Q: What is the target?

A: S-crystallin 3 from the tardigrade Hypsibius exemplaris, possibly just one domain of it. The binder is a nanobody.

Q: The target sequence is: MSRIVSSQGPKTAPKPNLVTAAPSFRLYYFNIKARGEVIRLIFHAVGAKFDDVRVEDSTGWAKLKTDMPLRTLPTLEFDGMQLGQTMSIARYLALEFGLRGQGVYEQALVDSAAETADDLLSDFLEVVFIDRNSKKAEAKRNFVEHILPQTLQQLDRYQKQHSSEYGYIVGNGLTFADLAVYNVLDQILTSGMIELGYYQRFRYPTELRKRIMTHGGLMRYLNNRPRTKI

The starting nanobody is: QVQLQESGGGLVQAGGSLRLSCAASGSSISGYIMDWDRQAPGKQRELVATITTFGATNYADSVKGRFTISRDNAKNTVYLQMNSLKPEDTAVYYCNALKRGGRDDFDLYWGQGTQVTVSS

Here is the predicted structure of the unmutated complex.
Amino acid sequence: MSRIVSSQGPKTAPKPNLVTAAPSFRLYYFNIKARGEVIRLIFHAVGAKFDDVRVEDSTGWAKLKTDMPLRTLPTLEFDGMQLGQTMSIARYLALEFGLRGQGVYEQALVDSAAETADDLLSDFLEVVFIDRNSKKAEAKRNFVEHILPQTLQQLDRYQKQHSSEYGYIVGNGLTFADLAVYNVLDQILTSGMIELGYYQRFRYPTELRKRIMTHGGLMRYLNNRPRTKI
Amino acid sequence: QVQLQESGGGLVQAGGSLRLSCAASGSSISGYIMDWDRQAPGKQRELVATITTFGATNYADSVKGRFTISRDNAKNTVYLQMNSLKPEDTAVYYCNALKRGGRDDFDLYWGQGTQVTVSS
Repeated sequence: MSRIVSSQGPKTAPKPNLVTAAPSFRLYYFNIKARGEVIRLIFHAVGAKFDDVRVEDSTGWAKLKTDMPLRTLPTLEFDGMQLGQTMSIARYLALEFGLRGQGVYEQALVDSAAETADDLLSDFLEVVFIDRNSKKAEAKRNFVEHILPQTLQQLDRYQKQHSSEYGYIVGNGLTFADLAVYNVLDQILTSGMIELGYYQRFRYPTELRKRIMTHGGLMRYLNNRPRTKI
Repeated sequence: QVQLQESGGGLVQAGGSLRLSCAASGSSISGYIMDWDRQAPGKQRELVATITTFGATNYADSVKGRFTISRDNAKNTVYLQMNSLKPEDTAVYYCNALKRGGRDDFDLYWGQGTQVTVSS
């Protein structure tokens, strides 16, 4: 059933019935993957239309910054509203698009996995942008030899406990947690930090990557997206 | 804030070589991931080569084995050595610098570009 939007109410009436139209979505983010890419993956996983606004440089960002609700990117615009913070945007869209999990318990498990992926992305970005030469090699070694494999082993155990199908972290279908994990695995691999075959040591990472890269809508996006360093 | 200036472009015959330079000023590049991108007429800009703050490199499939990115942080400069050049390498080549500005923020800068033309 379509959502009914009253034309009357406060001074600015809600939009009319949207049976024939979805909300118009516009995503603002830098022209990089980083934290914003999971949101793009969500849109493409379900074939939803959106305006993918890629801020090309810091001059362009400076002009937009004060217009954003938290003065940060990513920011999603829809129905006259603005929503900031990557995970808040991802959860909102995942609920709307059926990528959030079934019921509150499964949704909590999905959230926990997505936050684990976001923590790993934060660890990765911290290493990638280390400015001190004396710390770079040690930080990279610690990430590759300890943080990354420990996290991937944890995700393997988590998947085994909460899903019967390889390639899904929770339940029997794709969720935004799978997309969040794919996103960080992809960025780590393309950074050159690990060898090409690294993920083959881990069942869920391997099966997830296979599933995502053979998904029709995601595959089209992944093959045609701007190629960026992170 | 960093300013980037590319140089070393020009006209070269197929099979030849060029070395591009990207000189940075205003800030050290040691904390920046550095790219070379290129844009041919009527085409979208594409990433050619990346070098991280720790020296790891990545290349577009079309240039692997022919192009080498390097950085010299002491000279605040990034290079692209282009060997075995082909007519399809003809493009404007841009240097790009990316640094983390905060938890959810990035500093992202582009150079003006340098033309590379490869004749057959």

Where do they meet?

A: The site spans target helices, loops and a strand, including Tyr29 to Arg35, Glu56 to Ser58, Leu125 to Lys140, Thr190 to Met193 and Arg227 to Ile230. Numbering is sequential along each chain, not by an antibody scheme. Every structure and binding effect here is computed, not measured.

Q: Say we put Phe106 to Leu and Leu108 to Gln into the binder's CDR3. Gain, loss or no real change?

A: A predicted loss. Phe106 rests against target Phe30, Ile32, Ala34 and Phe129, while the smaller Leu keeps only Phe30 and Ile32. Gln108 adds a hydrogen bond to the target's Glu56 backbone. Poorer filling of the hydrophobic patch may be responsible, but neither mutation is isolated.

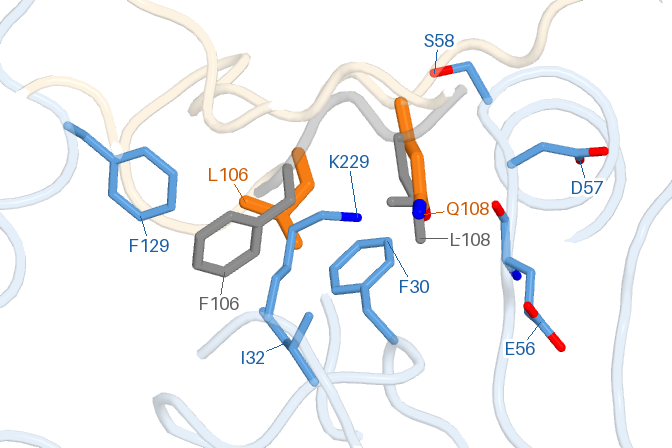
Phe106 to Leu and Leu108 to Gln near target Phe30, Ile32, Glu56 and Phe129, with old side chains gray, new ones orange and target residues blue. Throughout, dashed lines are the polar contacts of just the one model drawn; the discussion ignores those that don't recur across predictions.

Q: What would you expect from Ile33 to Trp in CDR1, with Leu108 to Lys?

A: Probably weaker binding. Trp33 keeps Ile's contacts with target Val128, Phe129 and Lys229 and adds Ser191 and Ile230. Lys108 hydrogen-bonds to the target's Asn31 backbone but leaves Glu56. The contacts don't readily explain the drop.

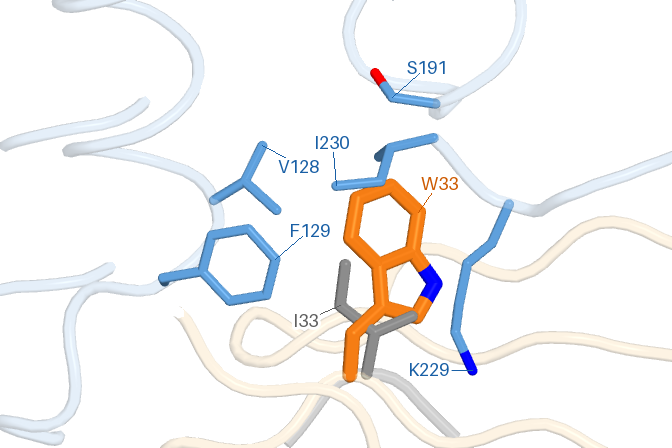
Ile33 to Trp beside target Val128, Phe129, Ser191, Lys229 and Ile230.

Q: Does Ile33 to Ala, with Leu98 to Ile in CDR3, reduce the binder's hold?

A: Yes, the predicted hold is reduced. Ala33 loses target Val128 and only grazes Phe129 and Lys229, probably leaving hydrophobic surface uncovered. Ile98 stays on target Phe129 and Lys229 but trades Ile230 for Ile32, which may also matter.

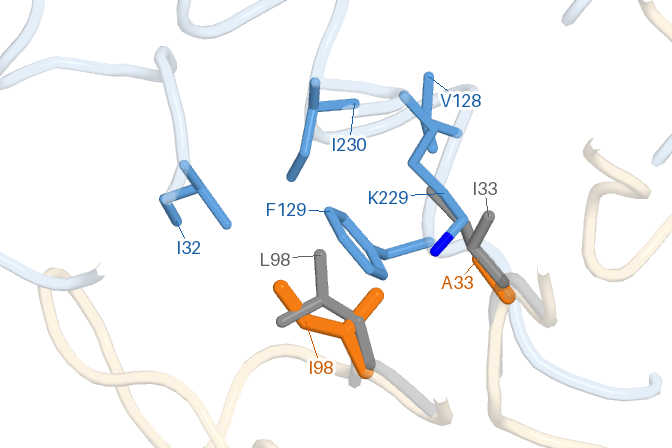
Leu98 to Ile and Ile33 to Ala among target Ile32, Val128, Phe129, Lys229 and Ile230.

Q: Can I order Ser30 to Asp in CDR1 and Ala56 to Ile in CDR2 without losing binding?

A: Yes, predicted binding improves, and this variant becomes the current lead. Ser30's hydrogen bonds to target Asp131 and Lys136 give way to glancing contacts, though Asp brings negative charge near that lysine. Ala56 only brushes target Ser191, whereas the larger Ile settles against Gly192. Either mutation could account for the gain.

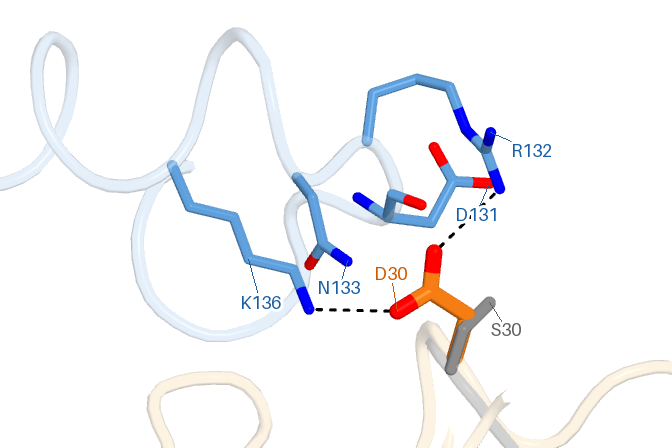
Ser30 to Asp near target Asp131, Arg132, Asn133 and Lys136.

Q: Say we combine Ile33 to Thr and Phe106 to Val. Gain, loss or neither?

A: A large predicted loss. Thr33 has no stable contact with the target, Val106 gives up target Ala34, Phe129 and Ile230, and the nanobody shifts position. Shrinking two side chains that cover the target's Phe129 plausibly unseats it.

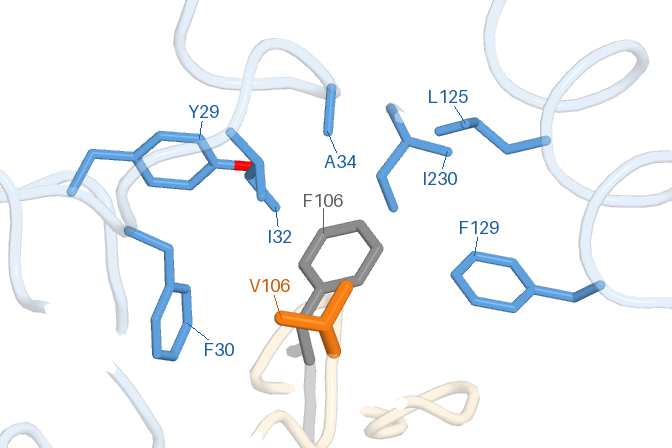
Phe106 to Val near target Phe30, Ile32, Ala34, Phe129 and Ile230.

Q: What would Asp30 to Lys do?

A: Probably weaken binding a great deal. Asp30 lies loosely along target Asp131, Arg132, Asn133 and Lys136, while Lys only skims Asn133. Binder Ile56 also leaves target Gly192. Positive charge may be unwelcome near the target's Arg132 and Lys136.

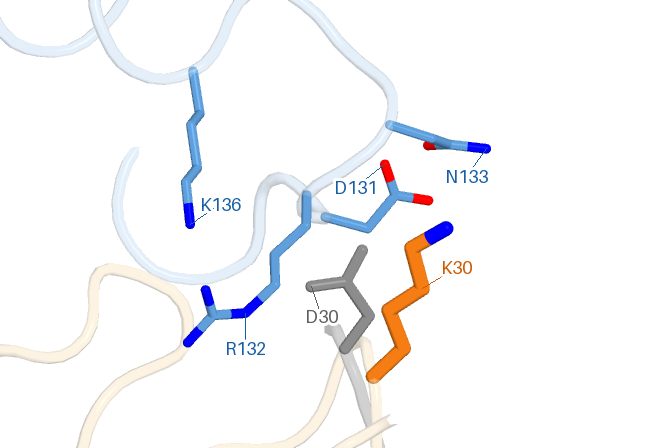
Asp30 to Lys beside target Asp131, Arg132, Asn133 and Lys136.

Q: Does Ile33 to His, with Arg100 to Tyr in CDR3, loosen the hold?

A: Yes, the modelled hold is looser. The more polar His33 keeps target Val128 and Phe129 but loses Lys229. Tyr100 lies on target Leu125 and Phe129 as Arg does, without the salt bridge to Glu126. This pairing can't separate the two costs.

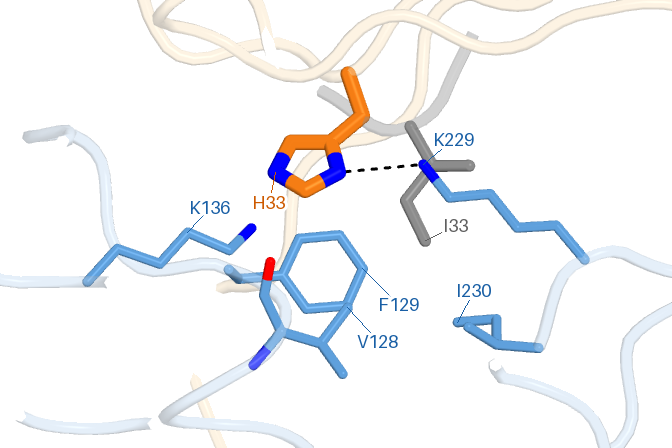
Ile33 to His near target Val128, Phe129 and Lys229.

Q: Can I order Leu108 to Ile without losing binding?

A: Yes, binding is predicted to improve, making this the current lead. The residue keeps its contact with target Asp57 and its backbone hydrogen bonds with Ser58, but exchanges Glu56 for Phe30. Branching closer to the backbone seems to give it a more suitable, nonpolar partner.

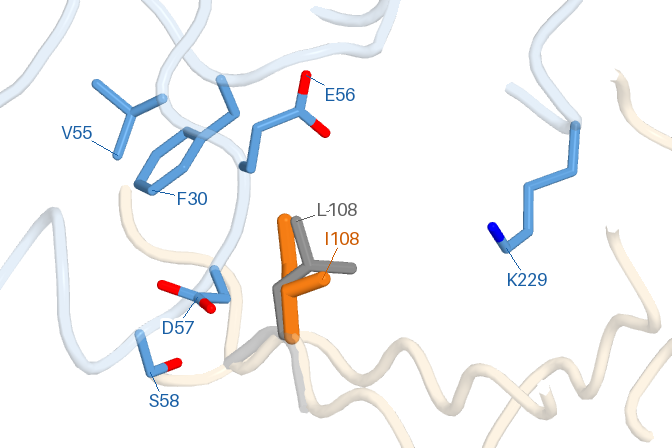
Leu108 to Ile among target Phe30, Glu56, Asp57 and Ser58.

Q: Say we make Phe54 to His in CDR2. Gain, loss or no real change?

A: No real change is predicted, so the current lead stays. Both rings lie against target Lys136 and Lys140. His loses Met193 and replaces packing on Val127 with a hydrogen bond to its backbone, apparently an even trade.

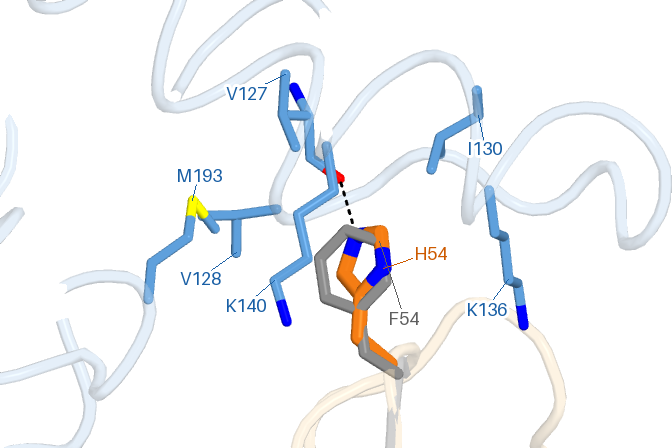
Phe54 to His near target Val127, Lys136, Lys140 and Met193.

Q: What would you expect from Asp35 to Trp in CDR1?

A: Probably much weaker binding. Trp still touches target Lys229 but cannot form Asp's salt bridge, and binder Asn96 loses its hydrogen bond to the same lysine. That likely leaves an enclosed charge without its polar partners.

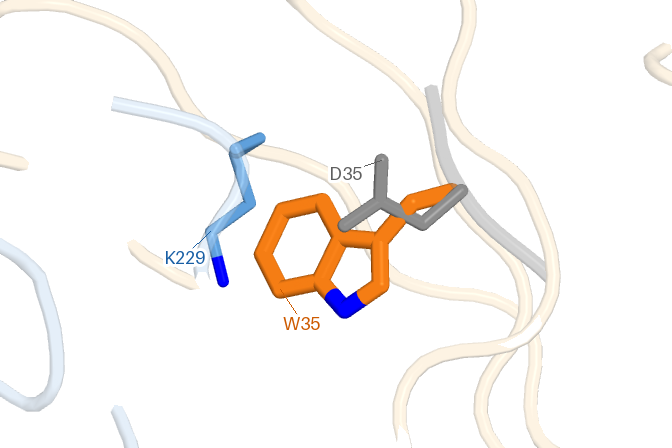
Asp35 to Trp beside target Lys229.

Q: Does Thr53 to Trp in CDR2 reduce the hold?

A: Yes, the computed hold is reduced. Thr53 hydrogen-bonds to the target's Val128 backbone and, through its own backbone, to Lys136. Trp loses both bonds and instead leans on target Val127, Val128, Ile130 and Lys136. The extra packing seems not to repay them.

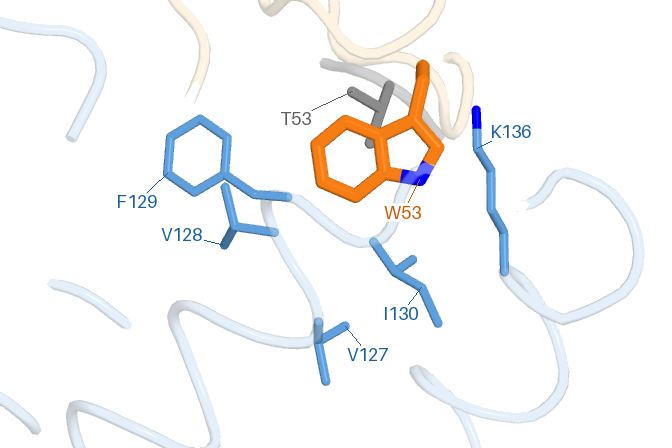
Thr53 to Trp near target Val127, Val128, Ile130 and Lys136.

Q: Can I order Ile108 to Glu without losing binding?

A: No, predicted binding drops. Glu gains a salt bridge with target Lys229 but gives up Phe30, Asp57 and some backbone bonding with Ser58. Nonpolar packing appears more valuable here, and the target's acidic Glu56 and Asp57 may repel it.

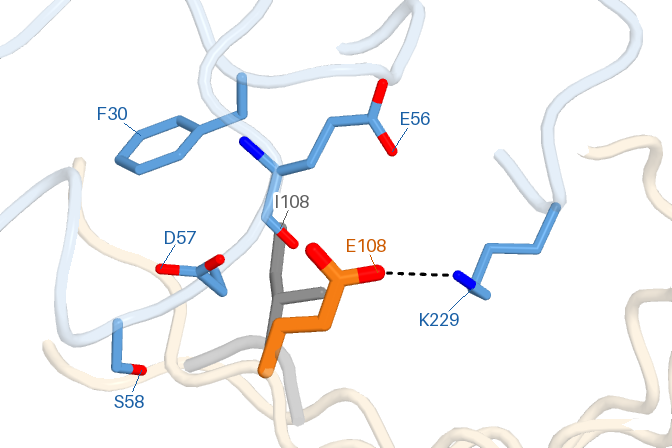
Ile108 to Glu among target Phe30, Glu56, Asp57, Ser58 and Lys229.

Q: Say we pair Thr52 to Asn in CDR2 with Arg100 to Tyr. Gain, loss or neither?

A: A predicted gain, giving a new current lead. Asn52, like Thr, only grazes target Ser191. Tyr100 gives up the salt bridge to target Glu126 but lies across Leu125, Glu126 and Phe129, and removes a positive charge near target Arg35. Binder Lys99 gains a salt bridge with target Asp131, while binder Asp105 loses its bonds to target Trp61 and Lys65. The contacts point toward Tyr100, but it is never tested alone, and its pairing with His33 fares worse.

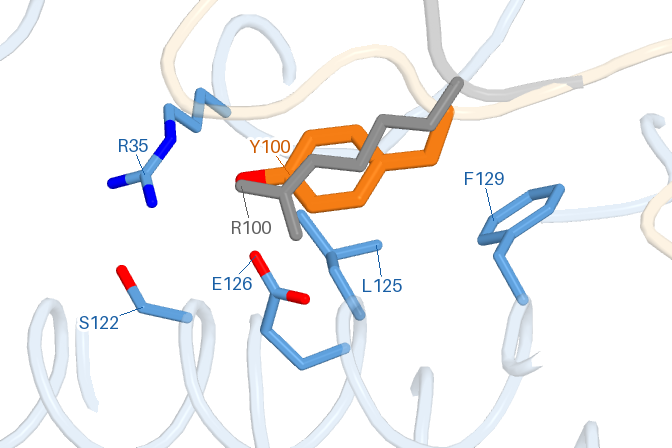
Arg100 to Tyr near target Arg35, Leu125, Glu126 and Phe129.

Q: What would Gly31 to Asn in CDR1 do, together with Leu98 to Trp?

A: Probably weaken binding sharply. Asn31 turns a faint contact with target Asp131 into a hydrogen bond, but Trp98 trades target Phe129 for Ile32. Binder Asp30 loses the salt bridge and hydrogen bond it makes with target Lys136 in the current lead, and binder Ile33 leaves target Val128. Either added bulk or the loss of glycine's flexibility could be displacing CDR1.

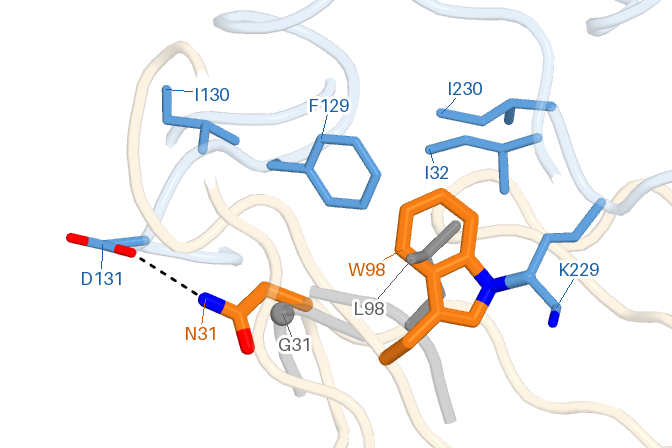
Leu98 to Trp and Gly31 to Asn near target Ile32, Phe129, Asp131, Lys229 and Ile230.

Q: Which design comes out best?

A: The one carrying Ser30 to Asp, Thr52 to Asn, Ala56 to Ile, Arg100 to Tyr and Leu108 to Ile. It is predicted to bind far better than the start, with a confidently modelled interface.

Its sequence is: QVQLQESGGGLVQAGGSLRLSCAASGSSIDGYIMDWDRQAPGKQRELVATINTFGITNYADSVKGRFTISRDNAKNTVYLQMNSLKPEDTAVYYCNALKYGGRDDFDIYWGQGTQVTVSS

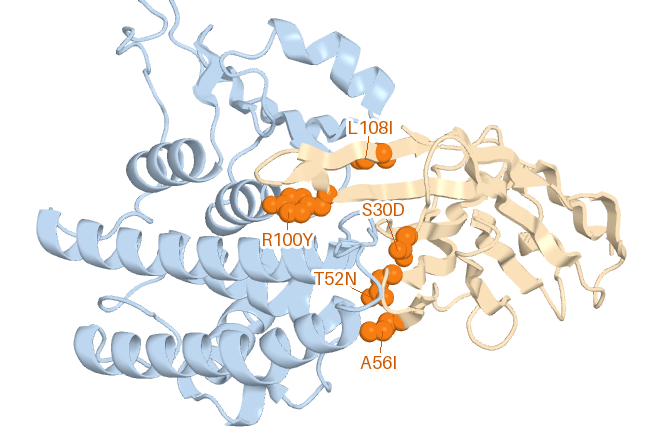
The final complex, with the target pale blue, the binder pale orange and side chains that differ from the start as orange spheres.

Q: What does this target want from a binder?

A: The predictions favor hydrophobic cover around target Phe129, supplied by binder Ile33, Leu98, Tyr100 and Phe106, though the evidence comes from paired mutations. They also favor binder Ile108 against target Phe30, with its backbone bonded to Ser58.

Polar partners matter too: binder Asp35 and Asn96 for target Lys229, and the small, hydrogen-bonding Thr53 for the target's Val128 backbone. Binder Asp30 near target Lys136 and Ile56 on target Gly192 are favored as a pair, while binder position 54 accepts Phe or His.

On the binder, the predictions argue against Lys at 30, Trp at 35 or 53, and Glu at 108. Every variant that replaces Ile33, Leu98 or Phe106 also fares worse, so those are best kept.